# Substitutions in a minibinder against universal stress protein

The target was universal stress protein.

Target sequence: MDQEYQNILVPVDGSKESELALERAIFVAKRNGAHVDVLNVIDTRAMAYNFAGMSDGSIAYQLVDKSKEYLSKLLKTAKDKNDFDNMDIHIRLGNPKTIISFDFIHDHHNDMIMIGASGLSRMQRAVMGSVTSYVKRNAPVDVLVVRTAVDQ

Starting minibinder: DDEDDEEFDDPDDDPATRKHKRRVRRLLRIFLKMAEVGNMDLRLPPSGEWVGSPHSRALLEFLVLMHLGQVSEELERRMRAHLAELERAQ

Co-folded model of the target and the binder:
Amino acid sequence: MDQEYQNILVPVDGSKESELALERAIFVAKRNGAHVDVLNVIDTRAMAYNFAGMSDGSIAYQLVDKSKEYLSKLLKTAKDKNDFDNMDIHIRLGNPKTIISFDFIHDHHNDMIMIGASGLSRMQRAVMGSVTSYVKRNAPVDVLVVRTAVDQ
Amino acid sequence: DDEDDEEFDDPDDDPATRKHKRRVRRLLRIFLKMAEVGNMDLRLPPSGEWVGSPHSRALLEFLVLMHLGQVSEELERRMRAHLAELERAQ
């Protein structure tokens, strides 16, 4: 008897492939009665580098606010387009590699990760992003890497 | 204090602007330390209201105050006290 996934983690970063991963996770979750956690990680390493030279007190707030807005749109789309509401959206600050691979799963008990092959900061070809490569190699649960189809 | 930020100063800024920008950079660095030590975690449940731990809500308050331009010695003291509390809880 095959194991059915019950709690799927979907990291998103605004890229097409991360949003495709979310669509696939919703499709699976509707068939299995599963829950979906959608996660945006604001990368504090990139923030630390940028903040060292920054003098605008709004920058950190704006990053969090934009993440809230983005994730709320994904939640609304899931309800409106897919009639799916067994979904929570999350924002974390930290290192995406370790948060996705370990910390979030430890806290939320996801049994599968569906993640886009590349993110926003990618060289679009066949190259897998560094976060996705790390997660695939290190996460203690099943990982499905989602790619855009070449012909589609 | 301004000794660790001198390399980021804009030479065209007047002294008051330079002092303000240095405080903003200090507060952002303290914010990042708090986020690293305490893990900021925000969730939006089906109820439609963003929820977070007391630590995450404190971070949001600090972000709002910095966004509103309330960059002051008092805010800096509050943020440093919060960071010290987090570090002791380790």
């Amino acid at each position: 008897m095959d194991q059915e996934y019950q709690n799927i983690l979907v990291p998103v970063d605004g890229s097409k492939e991360s949003e495709l991963a979310l669509e696939r996770a919703i499709f699976v979750a509707k068939r299995n009665g599963a829950h979906v956690d959608v996660l945006n990680v604001i990368d504090t390493r990139a923030m630390a580098y940028n903040f060292a030279g920054m003098s605008d007190g709004s920058i950190a707030y704006q990053l969090v606010d934009k993440s809230k807005e983005y994730l709320s749109k994904l939640l609304k789309t899931a309800k409106d387009k897919n009639d799916f509401d067994n979904m929570d959206i999350h924002i974390r600050l930290g290192n995406p590699k370790t948060i996705i691979s370990f910390d979030f799963i430890h806290d939320h008990h996801n049994d599968m990760i569906m993640i886009g092959a590349s993110g926003l900061s990618r060289m679009q070809r066949a190259v897998m992003g560094s976060v996705t490569s790390y997660v695939k190699r290190n996460a203690p649960v099943d990982v499905l890497v989602v790619r855009t189809a070449v012909d589609q | 204090d301004d000794e660790d930020d001198e390399e980021f100063d804009d030479p065209d800024d007047d002294p008051a602007t330079r002092k303000h920008k240095r405080r903003v950079r200090r507060l952002l660095r303290i914010f990042l330390k708090m986020a690293e030590v305490g893990n900021m975690d925000l969730r939006l449940p089906p109820s439609g209201e963003w929820v977070g731990s007391p630590h995450s809500r404190a971070l949001l308050e600090f972000l709002v105050l910095m966004h509103l331009g309330q960059v002051s010695e008092e805010l800096e003291r509050r943020m440093r006290a919060h960071l010290a509390e987090l570090e002791r809880a380790q």

All structures and binding outcomes below were computational predictions, without experimental support.

## Step 1: F8I, L28I and L42V

Together, F8I, L28I and L42V were predicted to be very harmful, so the starting design remained the incumbent. Binder loop residue F8 had rested against target A52 and G53, first-helix L28 against target F51 and I59, and first-strand L42 had paired its backbone with target I91. The variant could not be placed reliably, and no single substitution could be blamed.

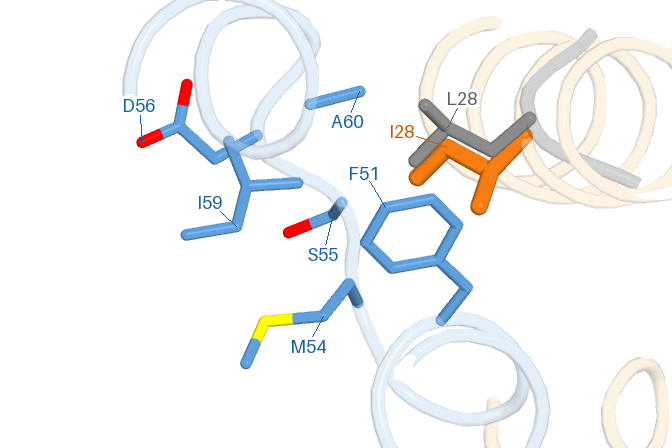
L28I laid onto the earlier pose near target F51 and I59, with the old side chain gray, the new one orange and target residues blue. In every panel, a dashed line is a polar contact in that particular model; the description keeps to bonds found in a majority of the models.

## Step 2: D41E

Predicted affinity rose with D41E, which was carried forward. In the binder's first strand, D41 had formed a salt bridge with target R92. Glutamate kept it and added hydrogen bonds to target H90 and H108, suggesting that its extra reach outweighed approaching the like charge of target D107. Binder E36 also gained a hydrogen bond to target T44.

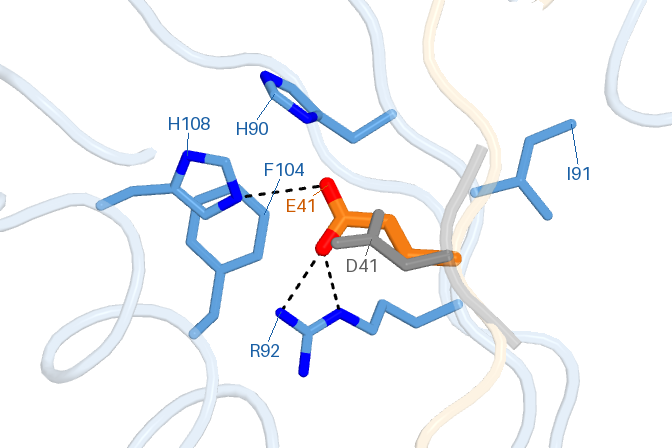
D41E beside target H90, R92 and H108.

## Step 3: R43S, M66L and H67Y

The variant carrying R43S, M66L and H67Y scored below the incumbent and was set aside. In the binder's second helix, Y67 still lay against target S58 and Y61 but lacked histidine's hydrogen bond to S58, while L66 only grazed target G57. Binder S43 gained a hydrogen bond to target H90 as binder E41 lost its own. Any of these losses may have contributed.

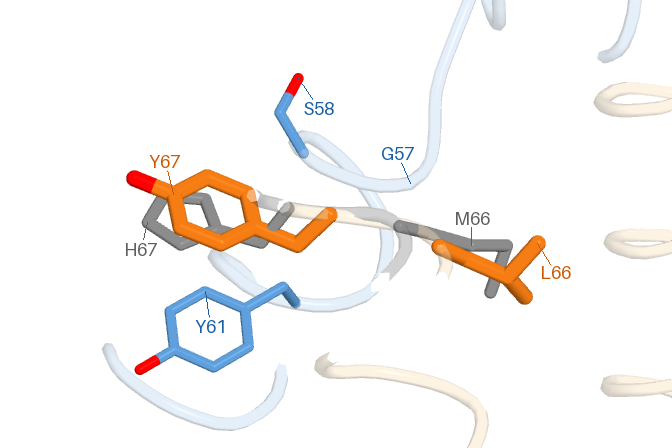
H67Y and M66L with target G57, S58 and Y61.

## Step 4: K21G

K21G was predicted to be harmless but was not adopted. Removing this first-helix side chain nearly abolished its contact with target S55, while binder R25 gained a hydrogen bond to the backbone of target M54. The lysine contact was probably either minor or compensated.

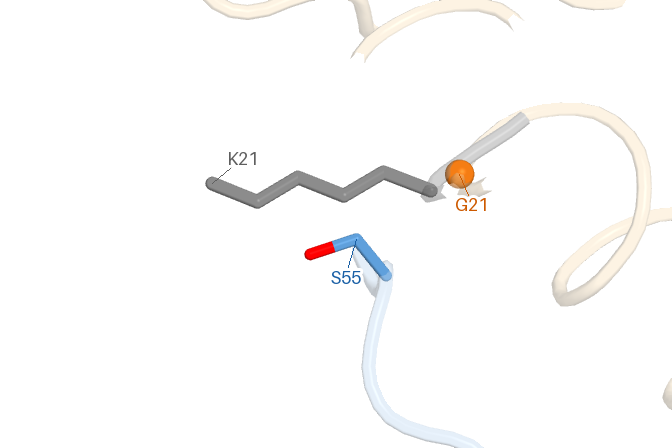
K21G next to target S55.

## Step 5: R43H

R43H left predicted affinity essentially unchanged, and the incumbent stood. Both arginine and histidine at this strand position lay against target H90, which probably explained the tolerance.

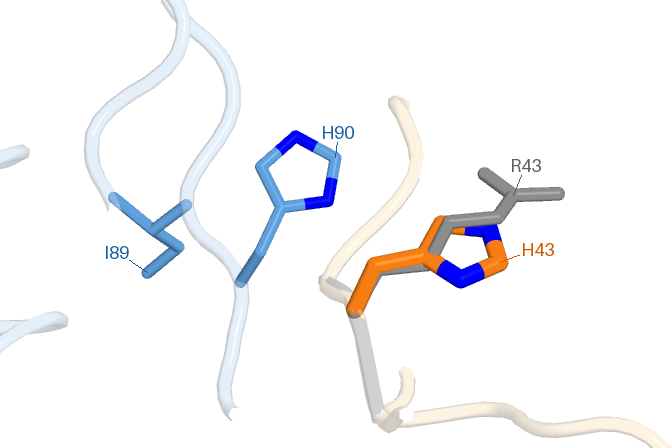
R43H with target I89 and H90.

## Step 6: F31I, E41H and M66Q

With F31I, E41H and M66Q, predicted affinity fell sharply, and none was kept. Binder F31, in the first helix, had contacted target A60 and L93, and binder M66 had touched target G57. No dependable complex emerged, although histidine at binder position 41 would lack the negative charge needed to pair with target R92.

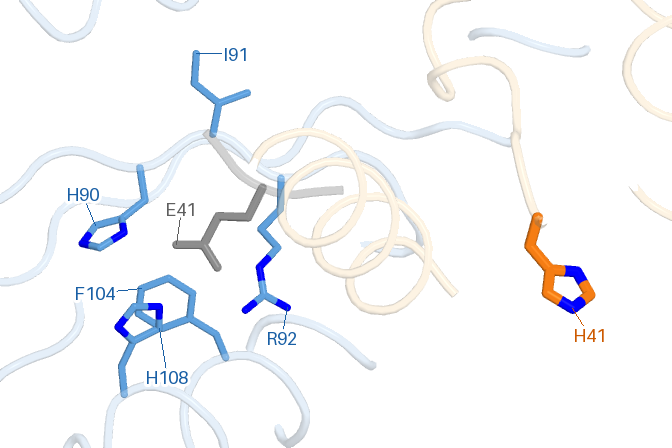
E41H laid onto the earlier pose near target H90, R92 and H108.

## Step 7: L32I and L60Q

The pair L32I and L60Q was expected to enhance affinity and gave a new incumbent. In the binder's first helix, I32 retained contact with target T44, M47 and A48 but gave up F51. In its second helix, Q60 hydrogen-bonded to target K68, which leucine had only brushed; an amide plausibly suited that charged neighbor better. Binder R43 also gained a salt bridge with target D88, and binder L44 reached target L75. Neither substitution was tested alone.

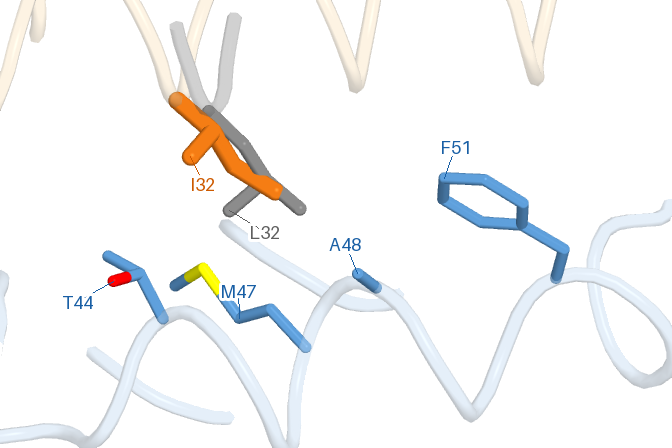
L32I among target T44, M47, A48 and F51.

## Step 8: R57Q

R57Q scored about level with the incumbent and was not retained. Neither side chain at this second-helix position made lasting contact with the target, consistent with the neutral result.

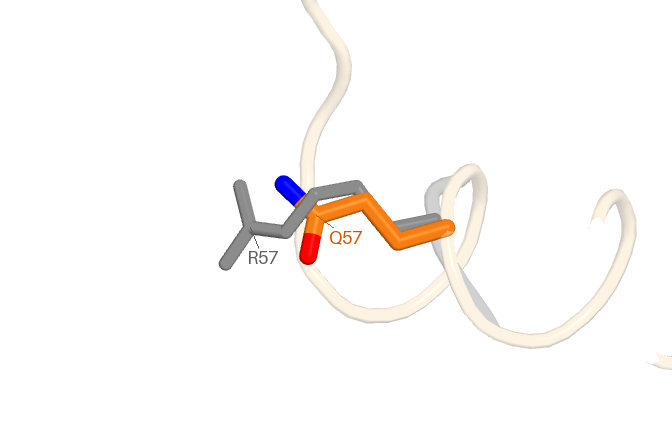
R57Q, with no target residue near enough to draw.

## Step 9: L44I and M66Y

The design with L44I and M66Y was predicted to bind far more weakly and was dropped. Binder strand residue I44 kept the backbone hydrogen bond to target I89 but exchanged target S72 and L75 for K68. Binder Y66 met target S58 instead of G57. Binder M40 stopped packing against target L93, and binder R43 lost its salt bridge. Packing was gained elsewhere, however, so the contacts did not fully explain so large a fall.

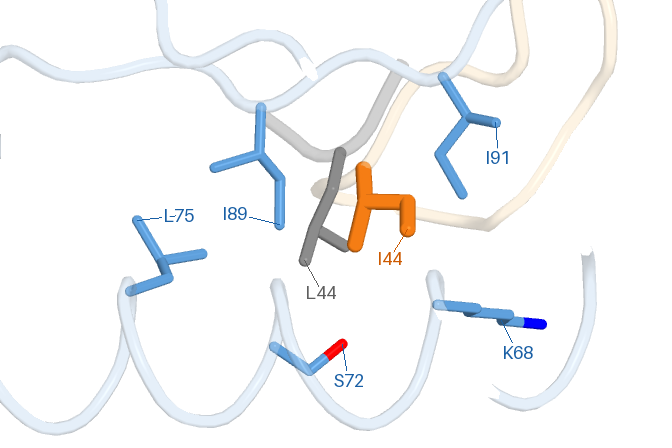
L44I with target K68, S72, L75 and I89.

## Step 10: L42V, P45A and S72T

L42V, P45A and S72T were jointly predicted to be helpful, and all entered the incumbent. Binder V42 preserved the backbone hydrogen bond to target I91 and added packing against it, while binder A45 and T72 made no persistent contact. Valine's preference for strands may have helped, but its contribution was not isolated, and it had not rescued step 1. The gain came despite binder R43 losing its salt bridge and binder L44 losing target L75.

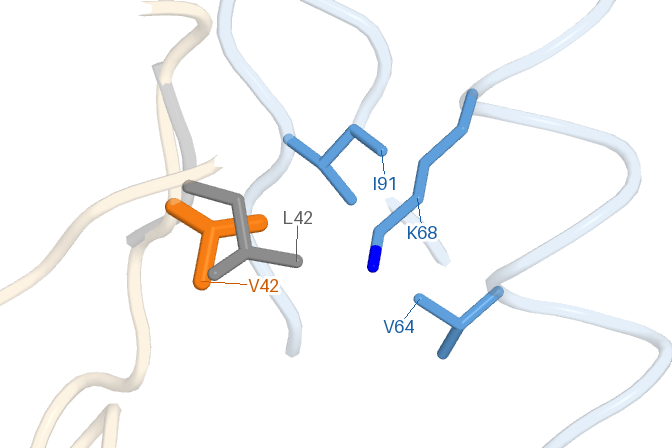
L42V near target V64, K68 and I91.

## Step 11: E36L, L44R and M66Y

Combining E36L, L44R and M66Y was expected to reduce affinity greatly, so the incumbent stayed. The binding arrangement was uncertain, leaving only chemical inference. Leucine could not reproduce the side-chain hydrogen bond from binder E36 to target T44, and arginine introduced charge where binder L44 had met the hydrophobic target I89.

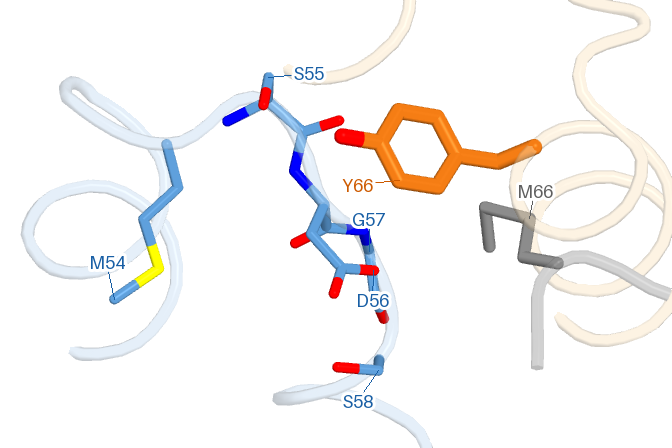
M66Y near target D56, G57 and S58.

## Step 12: F31I, I32Y and L44H

The combination of F31I, I32Y and L44H scored far below the incumbent and was discarded. Binder F31 had covered target M47, A60 and L93, whereas the smaller isoleucine only skimmed M47 and L93. Binder Y32 left target M47 and A48 for R45, and binder E36 lost its hydrogen bond to target T44. Because binder H44 retained its contacts with target I89, poorer first-helix packing seemed the likelier cause.

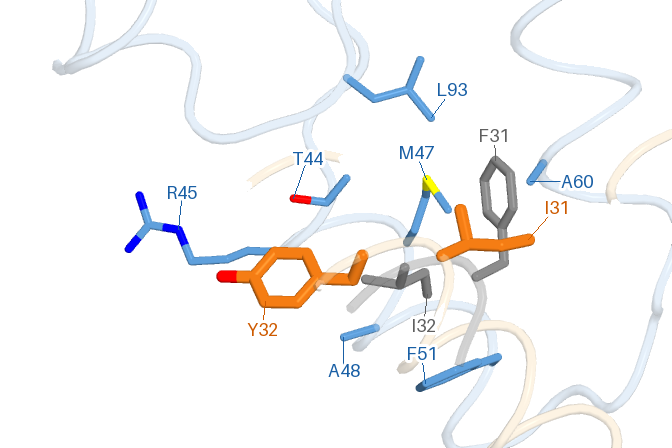
I32Y and F31I with target T44, R45, M47, A48, A60 and L93.

## Step 13: K21I and I32K

Predicted affinity fell steeply with K21I and I32K, and neither was adopted. The complex could not be modelled with confidence. Since binder position 21 had tolerated glycine, suspicion fell mainly on placing lysine at binder position 32, beside the nonpolar target M47 and A48.

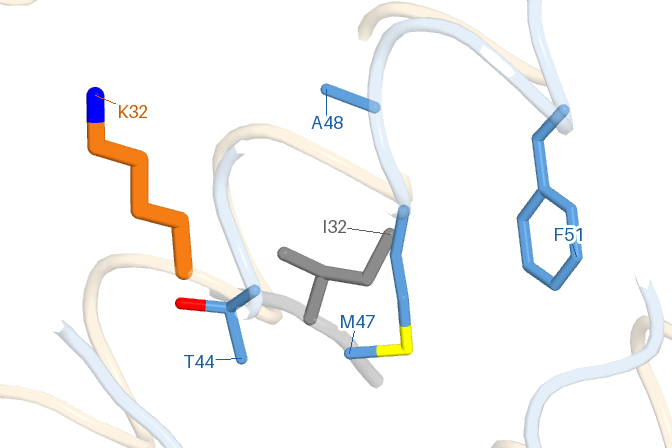
I32K with target T44, M47, A48 and F51.

## Step 14: F8I and V42R

F8I with V42R was predicted to be harmful, leaving the incumbent in place. Binder I8 kept target A52 but no longer reached G53. Binder R42 held the backbone hydrogen bond to target I91 without valine's packing. Hydrogen bonds from binder M40 to target L93 and from binder Q60 to target K68 also disappeared, suggesting a wider loosening.

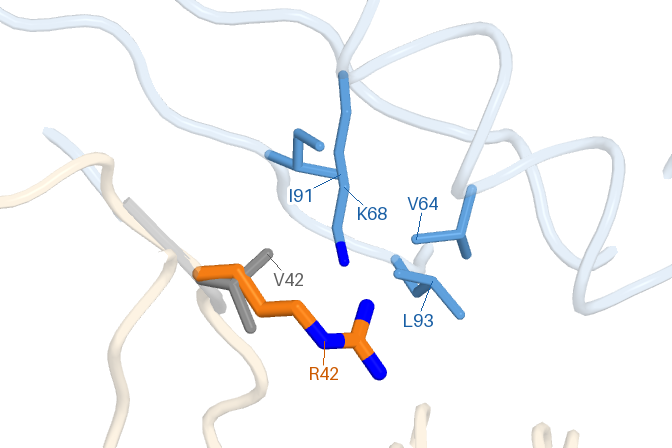
V42R near target K68, I91 and L93.

## Step 15: L44V

The L44V variant was predicted to bind more weakly, so leucine was retained. Valine still touched target I89 but lost the backbone hydrogen bond to it, and binder V42 no longer packed against target I91. The longer leucine apparently helped seat the binder's strand against the target's.

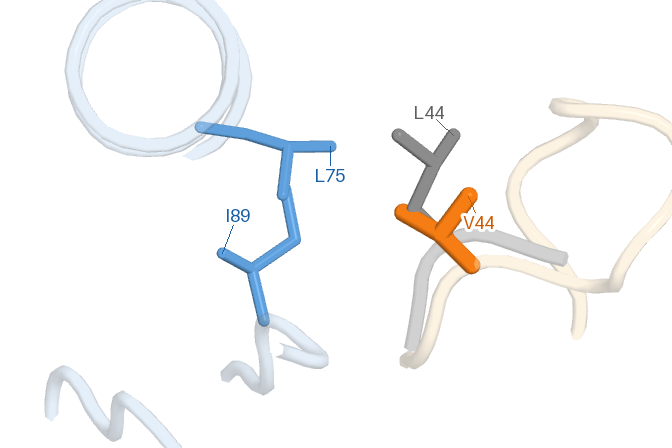
L44V beside target L75 and I89.

## Step 16: K21T, V42I and Q60D

K21T, V42I and Q60D together were expected to reduce affinity substantially and were rejected. Binder T21 preserved contact with target S55, but binder I42 lost packing against target I91, and binder M40 lost its backbone hydrogen bond to target L93. Despite its complementary charge, binder D60 scarcely reached target K68, perhaps because aspartate is shorter than glutamine.

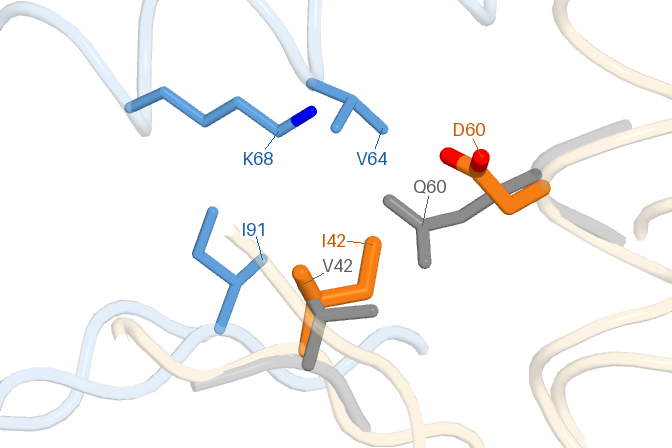
V42I and Q60D with target V64, K68 and I91.

## Step 17: L28W and I32H

The variant with L28W and I32H scored far below the incumbent, which was kept. Binder W28 contacted target M47, F51, G57 and A60 instead of I59. Binder H32 hydrogen-bonded to target T44 but left M47 and A48. Binder F8 and K21 lost their contacts with the target loop, suggesting that the bulkier rings had displaced the first helix.

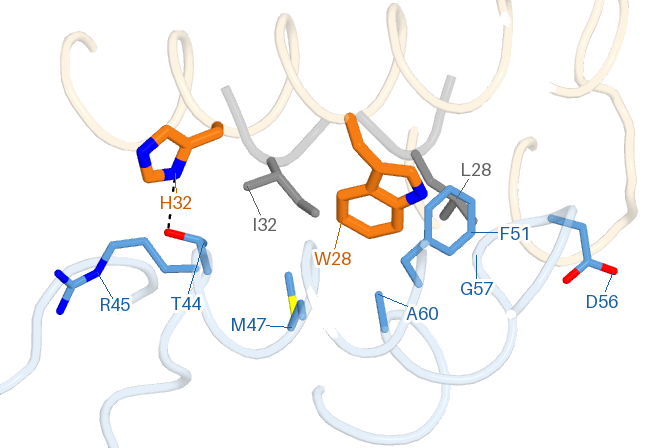
L28W and I32H among target T44, R45, M47, F51, G57 and A60.

## Final design

The best design came from step 10 and carried L32I, D41E, L42V, P45A, L60Q and S72T. It scored far above the start, with a confidently predicted interface.

Final sequence: DDEDDEEFDDPDDDPATRKHKRRVRRLLRIFIKMAEVGNMEVRLAPSGEWVGSPHSRALQEFLVLMHLGQVTEELERRMRAHLAELERAQ

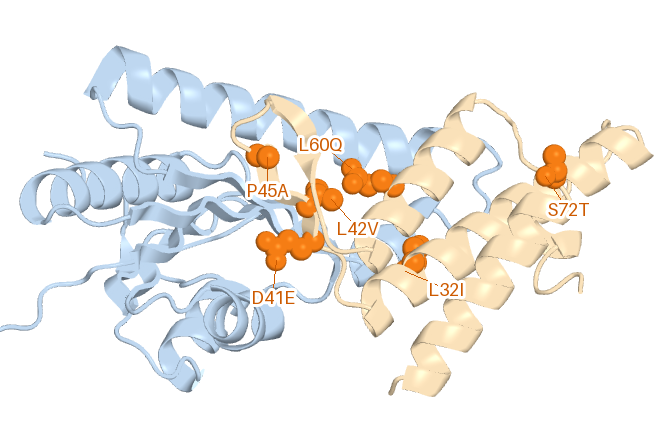
The final complex, with the target pale blue, the binder pale orange and side chains differing from the start as orange spheres.

## What the predictions favored

The predictions favored backbone pairing of binder M40, V42 and L44 with target L93, I91 and I89, respectively. Single substitutions supported leucine over valine at binder position 44, and glutamate over aspartate at 41, where it reached target H90, R92 and H108.

Evidence elsewhere came mostly from combined substitutions. In the binder's first helix, it favored aliphatic residues at 28 and 32, against target I59, M47 and A48, and phenylalanine at 31, against target A60 and L93. Compact valine suited binder position 42. The preferred polar partners were binder E36 for target T44, binder Q60 for target K68, and binder H67 for target S58. Binder W50 and L63 supplied further packing but were never varied.

Binder positions 21, 43 and 57 each tolerated a single substitution. The predictions argued against rings or charge at binder positions 32 and 44, side chains larger than valine at 42, and a short acid at 60. Every variant replacing binder M66 also fared worse, although always alongside other substitutions.